A minibinder against the catalytic subunit of molybdopterin synthase

The starting design is a 90-residue helical minibinder that rests its helices against the catalytic subunit of molybdopterin synthase from Pseudomonadota and tucks its C-terminal tail against the target's strands. All structures and effects described here are predictions from a model, and none has been tested by experiment.

Target sequence: MPAASAIPTVRVQAEDFDPAREEALLTAGRRDIGAVVSFTGLCRDEDGTLAALELEHYPGMAEEEIGRVAHEALSRWPLVGLTVIHRHGAIRPGERIVLVVAAARHRGEAFAAAEFLMDYLKTRAPFWKKERRTDGTDGGWVAAKGADDDAAARWDRD

Starting binder sequence: SAAAAAGAGSPAERARIAELARLAQEIFGVDEDSAESVIRMESFRNAREVVLRWLRKYMPDNPAVREMIRIFEEYGLSEYDPDEIYSNIY

Modelled complex:
């Protein structure tokens, strides 16, 4: 019998996820997987002032676009399994944001698919973000606050 | 002031961004702070093409969507790289 085509698991959710559990679920009962590549993206706090990263999205939009790109990865590489999970809502420093698990017969395919998906997610995933600072200022305000006075102030100072 | 900001964004460009933010509030149901952030940072850099494609597909006859698309196509907006300001995400 011909091997079944892989069907991607794509989830956009507020809840945390467990990368080890997701990898185990993808590989369970399989004897045709020679490589698994897993990438977990985390929320960094580079200066100690971040209280939370708030990720907002329009319902359905992120799932559809991530699903489309996940299916493109399956068309480019002969993956055995593919899981993509992206969180939304309030995410604290050190918490997980995104997971990509790519399973394939050989490592080259798994690495390539994971890299392709992460390149997409970094540049085109339709989430908008606000930062909440520990001093009570809103993180999204840097962009809004910078539209007028901050940009002008930099140009006016010699 | 708006005059002092000519090099970072003209008064006309700032007015267009404000109008896009009002449209975003209507289309996406977000508050004013989120709407402007969407227009300036994430929607422009990371997802503008994705968002517009989605809106054309699912809301082609929505008057606010048609106006948002018209503004983007007719006037354009300055490119802006928010990644140099925010690097807390993968």
């Amino acid at each position: 019998m011909p091997a079944a085509s892989a069907i991607p698991t794509v989830r956009v959710q507020a809840e945390d996820f467990d990368p080890a559990r997701e990898e185990a679920l993808l590989t369970a009962g399989r004897r045709d997987i020679g490589a698994v590549v897993s990438f977990t993206g985390l929320c960094r706090d580079e200066d100690g002032t971040l209280a939370a990263l708030e990720l907002e999205h329009y319902p359905g939009m992120a799932e559809e676009e991530i699903g489309r790109v996940a299916h493109e990865a399956l068309s480019r590489w002969p993956l055995v399994g593919l899981t993509v999970i992206h969180r939304h809502g309030a995410i604290r420093p050190g918490e997980r944001i995104v997971l990509v698990v790519a399973a394939a017969r050989h490592r080259g395919e798994a690495f390539a698919a994971a890299e392709f998906l992460m390149d997409y997610l970094k540049t085109r995933a339709p989430f908008w973000k606000k930062e909440r600072r520990t001093d009570g200022t809103d993180g999204g305000w840097v962009a809004a606050k910078g539209a007028d006075d901050d940009a002008a102030a930099r140009w006016d100072r010699d | 002031s708006a005059a002092a900001a000519a090099g970072a964004g003209s008064p006309a460009e700032r007015a267009r961004i404000a109008e896009l933010a009002r449209l975003a509030q209507e289309i996406f149901g977000v508050d004013e702070d989120s709407a402007e952030s969407v227009i300036r940072m994430e929607s422009f850099r990371n997802a503008r093409e994705v968002v517009l494609r989605w809106l054309r597909k699912y809301m082609p006859d929505n008057p606010a969507v048609r106006e948002m698309i018209r503004i983007f196509e007719e006037y354009g907006l300055s490119e802006y790289d928010p990644d140099e300001i925010y690097s807390n995400i993968y």

The binder's Phe28, Val30 and Val38 gather around target Trp128. On the binder's fourth helix, Val50 meets target Glu65 and Pro126, and Trp54 covers target Tyr58 and Met61, while Arg53 and Lys57 form salt bridges with target Glu65 and Glu64, respectively. The tail hydrogen-bonds to target Arg44 and sets its own Ile89 and Tyr90 in a hydrophobic site that includes target Leu53, Ile97, Val98 and Met118. Each design below is made from, and compared with, the best so far, called the template.

The binder is first altered by F28G, and its predicted grip on the target is greatly loosened. In the template, this phenylalanine on the second helix lies against target Tyr58 and Trp128, whereas the variant cannot be placed reliably. Glycine removes the aromatic ring and may also destabilize the helix.

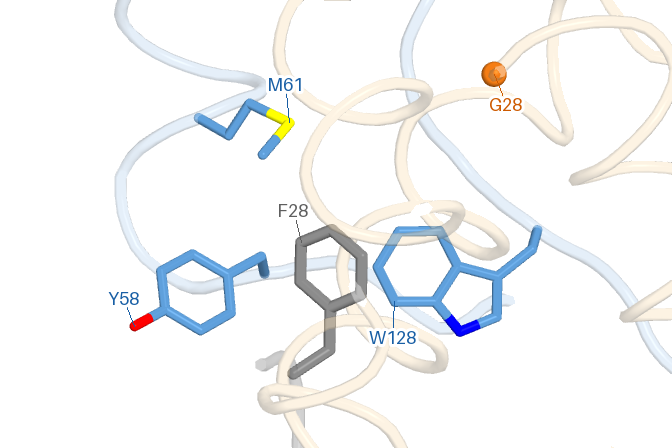
F28G is overlaid on the template's pose, with the old side chain in gray, the new residue in orange and target Tyr58, Met61 and Trp128 in blue. In every panel, a dashed line is a polar contact in that particular model; the discussion ignores those that don't recur across predictions.

The N46E variant is predicted to bind far less strongly than the template. Binder Asn46, on the fourth helix, only grazes target Thr123 and Arg124. Although glutamate might seem a good partner for that arginine, no dependable complex emerges, and the original contacts do not explain so large a loss.

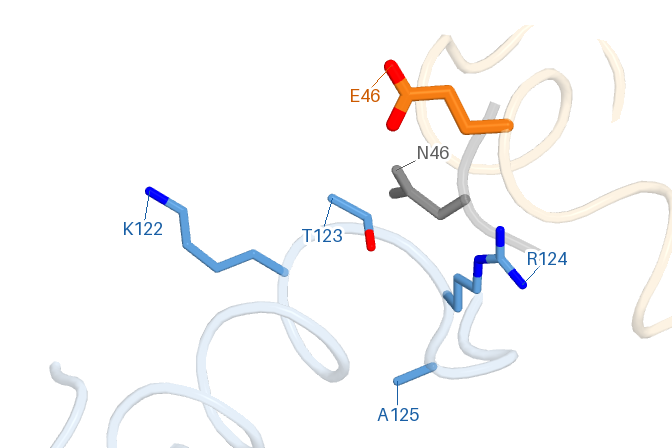
N46E is overlaid on the template's pose beside target Lys122, Thr123, Arg124 and Ala125.

Modelled binding after V38I+N46G+I89M is better than that of the template. Binder Ile38 stays on target Trp128, and Gly46 remains at the edge of the interface. In the tail, Met89 keeps target Leu53 and Ile97, adds Leu55 and Lys129, and makes a backbone hydrogen bond to Lys122. The binder also shifts, bringing its Met41 onto target Phe127 and its Trp54 onto target Gly60 and Glu64. Flexible methionine may fill the tail's site more fully, but no single change can be credited. This design becomes the template.

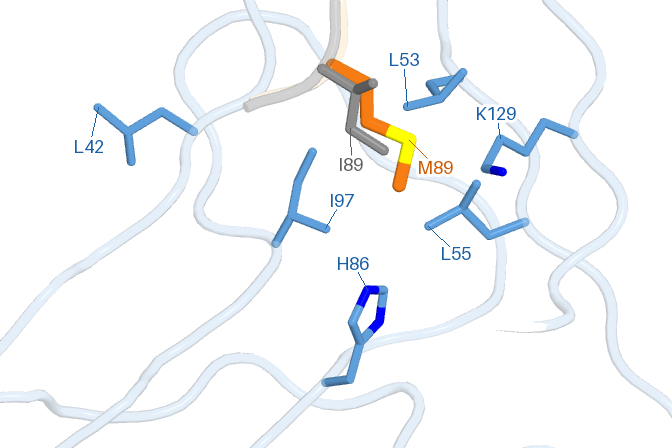
I89M is shown among target Leu53, Leu55, Ile97 and Lys129.

V50Y is expected to make a far looser binder than the template. Binder Val50 fits against target Glu65, Arg124 and Pro126, whereas tyrosine keeps only Pro126 and adds Met61. The binder moves, losing the hydrogen bond from its Ser37 to the target Lys129 backbone and the contact of its Met41 with target Phe127. The ring is probably too large for this space.

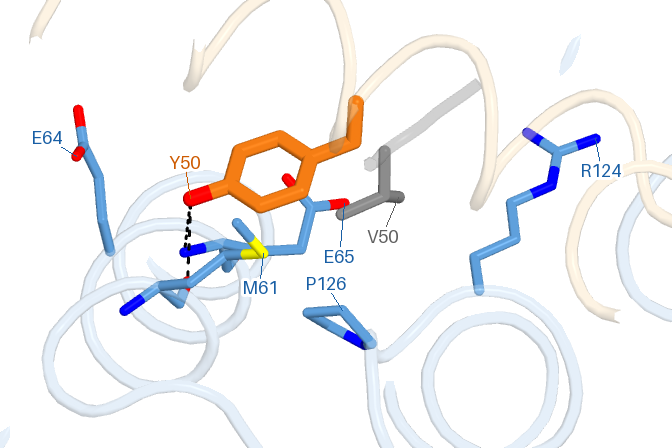
V50Y is shown with target Met61, Glu65, Arg124 and Pro126.

The binder is altered by E49W, and its computed grip is loosened. Glu49 on the binder's fourth helix only brushes target Arg124, and tryptophan finds no lasting partner. In the shifted complex, binder Met41 leaves target Pro126 and Phe127, and binder Asp83 loses its salt bridge with target Lys122, so the cost may be largely indirect.

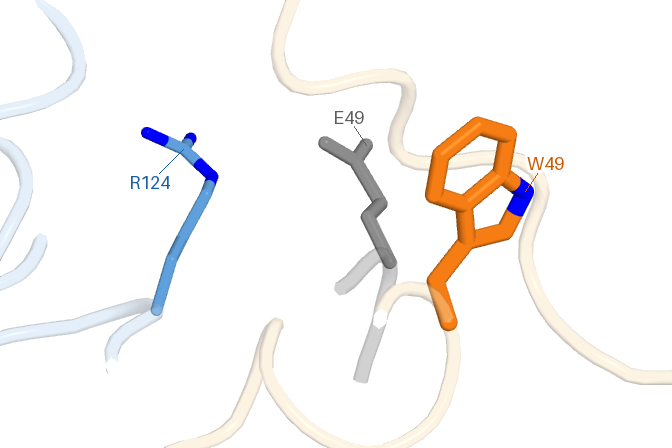
E49W is shown with target Arg124.

The D33E+F44V variant seems, in the model, to bind more strongly than the template. On the binder's third helix, Asp33 scarcely reaches target Lys130, but the longer Glu33 forms salt bridges with Lys130 and Arg132, despite lying near target Asp138. Binder Val44, in a loop, lightly touches target Thr123, where phenylalanine had no steady contact. The tail resettles against target Lys122 and Thr123 and gives up a hydrogen bond to Arg44. The acid's added reach is a plausible cause, though it is not isolated. Both changes are carried forward.

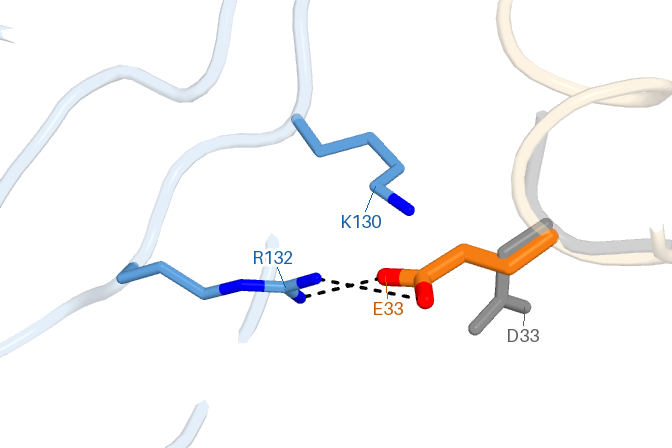
D33E is shown with target Lys130 and Arg132.

Predicted binding after A4L+R40L+Y80K is on par with that of the template, which is retained. Binder position 4 is off the interface with either side chain. Binder Arg40 and Tyr80 both lie on target Trp141, which Leu40 hardly reaches and Lys80 leaves. New hydrogen bonds from the tail to target Arg44 and Lys129 may compensate, or the Trp141 contacts may matter little.

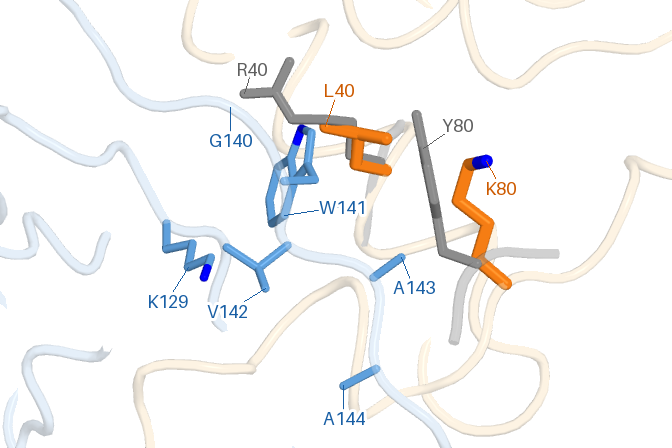
Y80K and R40L are shown near target Lys129 and Trp141.

M41I+D81I+P82H is predicted to give a much looser binder. Met41 on the binder's third helix spans target Pro126, Phe127 and Trp128, but the shorter, branched isoleucine reaches only Trp128. In the tail, His82 loses the proline's contact with target Thr123, while position 81 has no steady partner before or after. Binder Ser37 also loses its bond to target Lys129. Reduced packing probably contributes, although the changes cannot be separated.

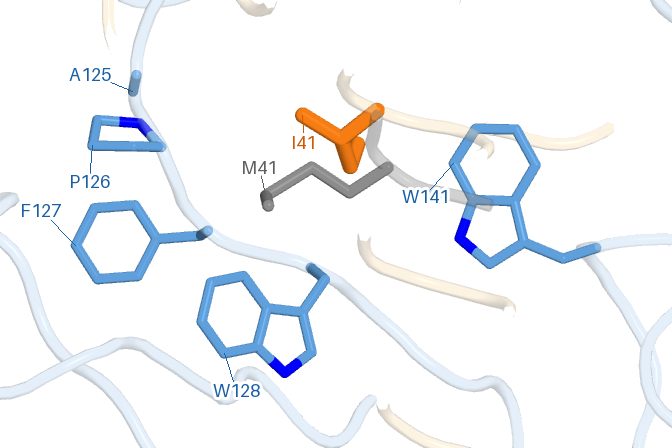
M41I is shown with target Pro126, Phe127 and Trp128.

The binder is altered by I38H+E79I+D81I, and its modelled grip is greatly weakened, leaving no reliable placement. Binder Ile38 lies on target Trp128, where polar histidine may fit poorly. The two loop acids have no steady target contacts, but replacing them with hydrophobic residues could disturb the binder itself.

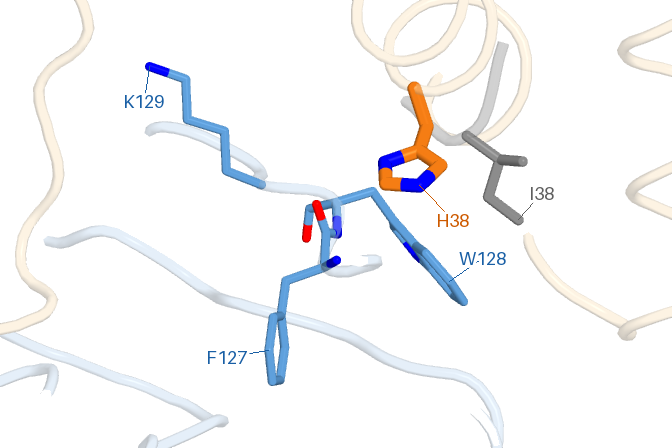
I38H is overlaid on the template's pose beside target Phe127, Trp128 and Lys129.

The K57H+D83T variant is computed to bind far less strongly than the template. Histidine, shorter than lysine and mostly neutral, loses the salt bridge from binder position 57 to target Glu64. Binder Thr83 gives up the aspartate's faint contact with target Lys122, and binder Tyr86 parts from target Thr123 and Ala125. The broken charge pair is a likely contributor.

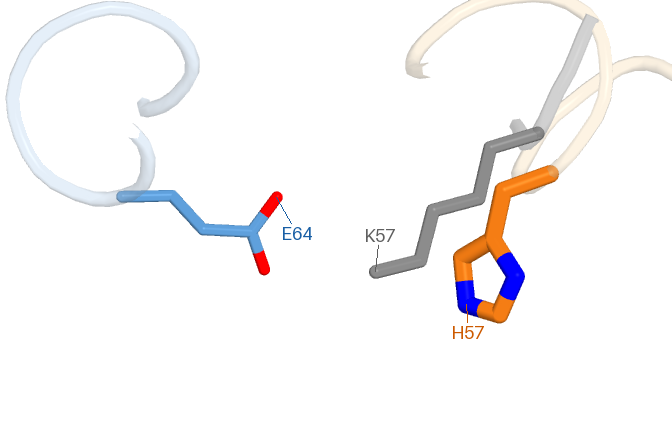
K57H is shown with target Glu64.

Predicted binding after V50Y, now made on the updated template, is far worse. The valine's fit against target Glu65, Arg124 and Pro126 gives way to no credible complex, again suggesting that there is too little room for a ring.

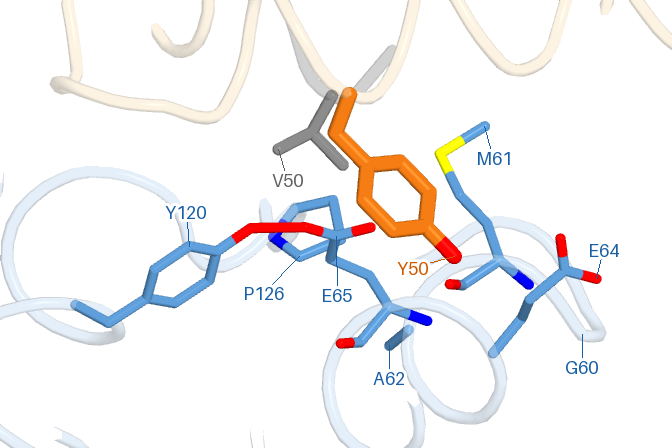
V50Y is overlaid on the template's pose among target Met61, Glu64, Glu65 and Pro126.

F28V+E33K+A47Q is expected to make the binder far looser, and its position on the target becomes uncertain. Valine lacks the ring that covers target Tyr58 and Met61, and lysine reverses the charge facing target Lys130 and Arg132. Glutamine enlarges binder Ala47, whose backbone bonds to that of target Thr123. Any of these could contribute.

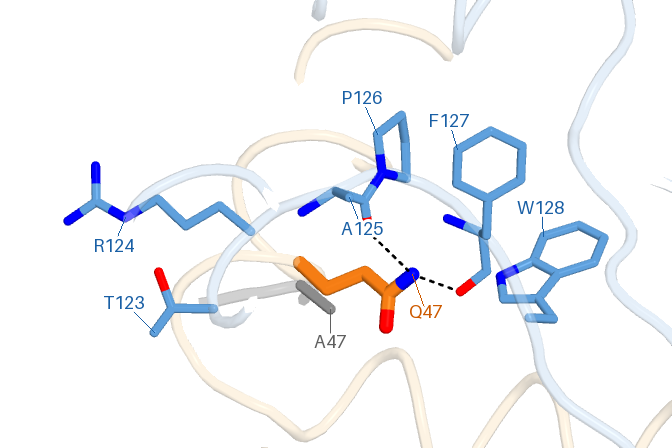
A47Q is shown with target Thr123, Arg124, Ala125 and Pro126.

The binder is altered by W54Y, and its predicted grip stays about as it was. Tyrosine meets the same target residues as tryptophan, namely Tyr58, Met61 and Glu64, so either aromatic ring appears adequate for this patch. The template keeps Trp54.

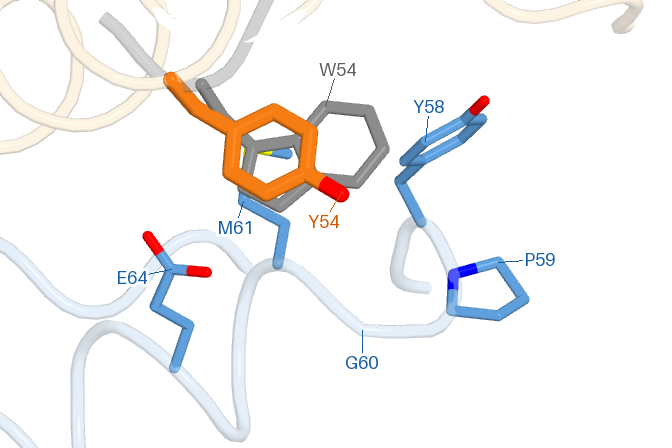
W54Y is shown with target Tyr58, Met61 and Glu64.

The G46E variant seems, by prediction, to bind less strongly than the template. Binder Glu46 lies against target Thr123 and Arg124, which glycine only skims, but it also approaches target Asp149, and binder Tyr86 loses its hold on target Thr123 and Ala125. Charge repulsion or displacement of the tail could explain why glutamate fares poorly both here and in N46E.

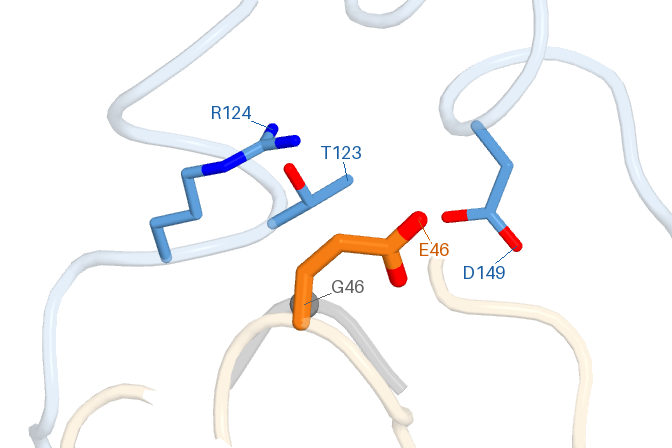
G46E is shown with target Thr123, Arg124 and Asp149.

Computed binding after S34E+V50H+N88D is far worse than that of the template, with no trustworthy arrangement of the complex. Binder Ser34 hydrogen-bonds to target Glu56 and Lys130, so glutamate there may be repelled by Glu56. Histidine again puts a ring at binder position 50. Aspartate adds charge where binder Asn88 bonds to the target Arg44 backbone and touches target Leu50 and Leu53. The share of each change is unknown.

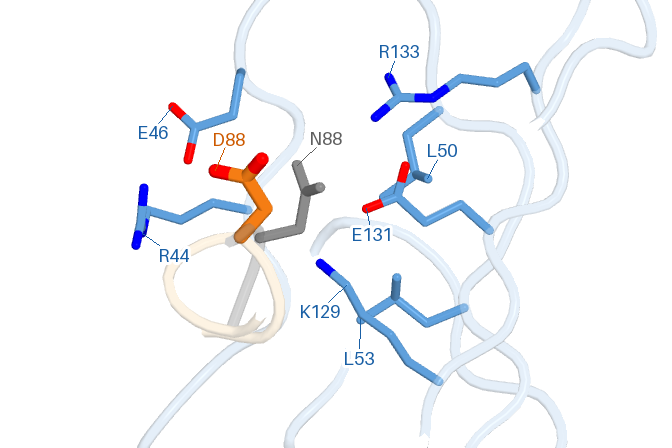
N88D is overlaid on the template's pose near target Arg44, Leu50, Leu53 and Glu131.

A47K is predicted to make a tighter binder than the template. Binder Lys47 keeps the alanine's backbone bond to target Thr123, adds hydrogen bonds to the backbone of target Lys122 and Ala125, and lies along Thr123, Arg124 and Ala125. A target helix ends here, and its exposed carbonyls probably suit a positive charge on a long side chain. Binder Tyr86 also exchanges some packing for hydrogen bonds to target Lys122 and Phe127. The change joins the template.

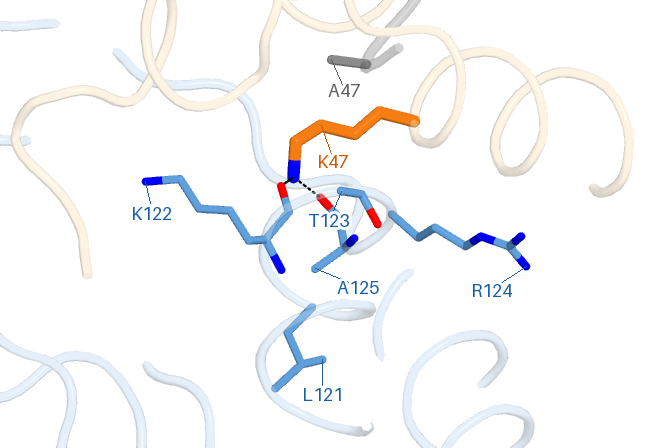
A47K is shown with target Lys122, Thr123, Arg124 and Ala125.

The binder is altered by S87R, and its modelled grip is essentially unchanged. In the tail, Arg87 keeps the backbone bond to target Arg44, rests on target Glu46 where serine hydrogen-bonded to it, and forms a salt bridge with target Asp47. Lost tail contacts with target Glu131 and His86 may offset that gain. The change is not adopted.

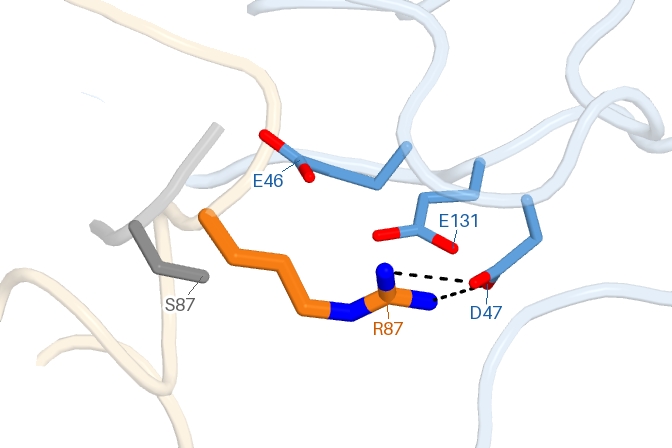
S87R is shown with target Glu46, Asp47 and Glu131.

The best design overall carries D33E+V38I+F44V+N46G+A47K+I89M. It is predicted to bind far better than the starting design, and its interface is modelled with confidence.

Final binder sequence: SAAAAAGAGSPAERARIAELARLAQEIFGVDEESAESIIRMESVRGKREVVLRWLRKYMPDNPAVREMIRIFEEYGLSEYDPDEIYSNMY

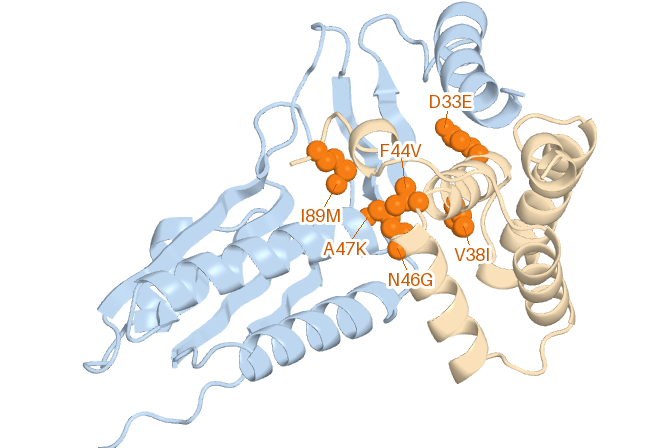
The whole final complex is shown with the target in pale blue, the binder in pale orange and the side chains that differ from the start as orange spheres.

The predictions favor a binder that covers the target's Tyr58, Met61 and Pro126 to Trp128 surface with hydrophobic side chains. On the binder, this means phenylalanine at 28, isoleucine or valine at 38, methionine at 41, a compact valine at 50, and tryptophan or tyrosine at 54. The tail supplies a second anchor, with Met89 and Tyr90 in the site around target Ile97 and Asn88 bonded to the target Arg44 backbone. Around these patches, the favored binder offers Lys47 to the backbone at the end of a target helix, Glu33 to target Lys130, Ser34 to target Glu56, and Arg53 and Lys57 to target Glu65 and Glu64. Single changes argue against glycine at binder position 28, glutamate at 46, tryptophan at 49 and tyrosine at 50. With less certainty, combined changes argue against histidine at 38 or 57, isoleucine at 41, lysine at 33 and acids at 34 or 88.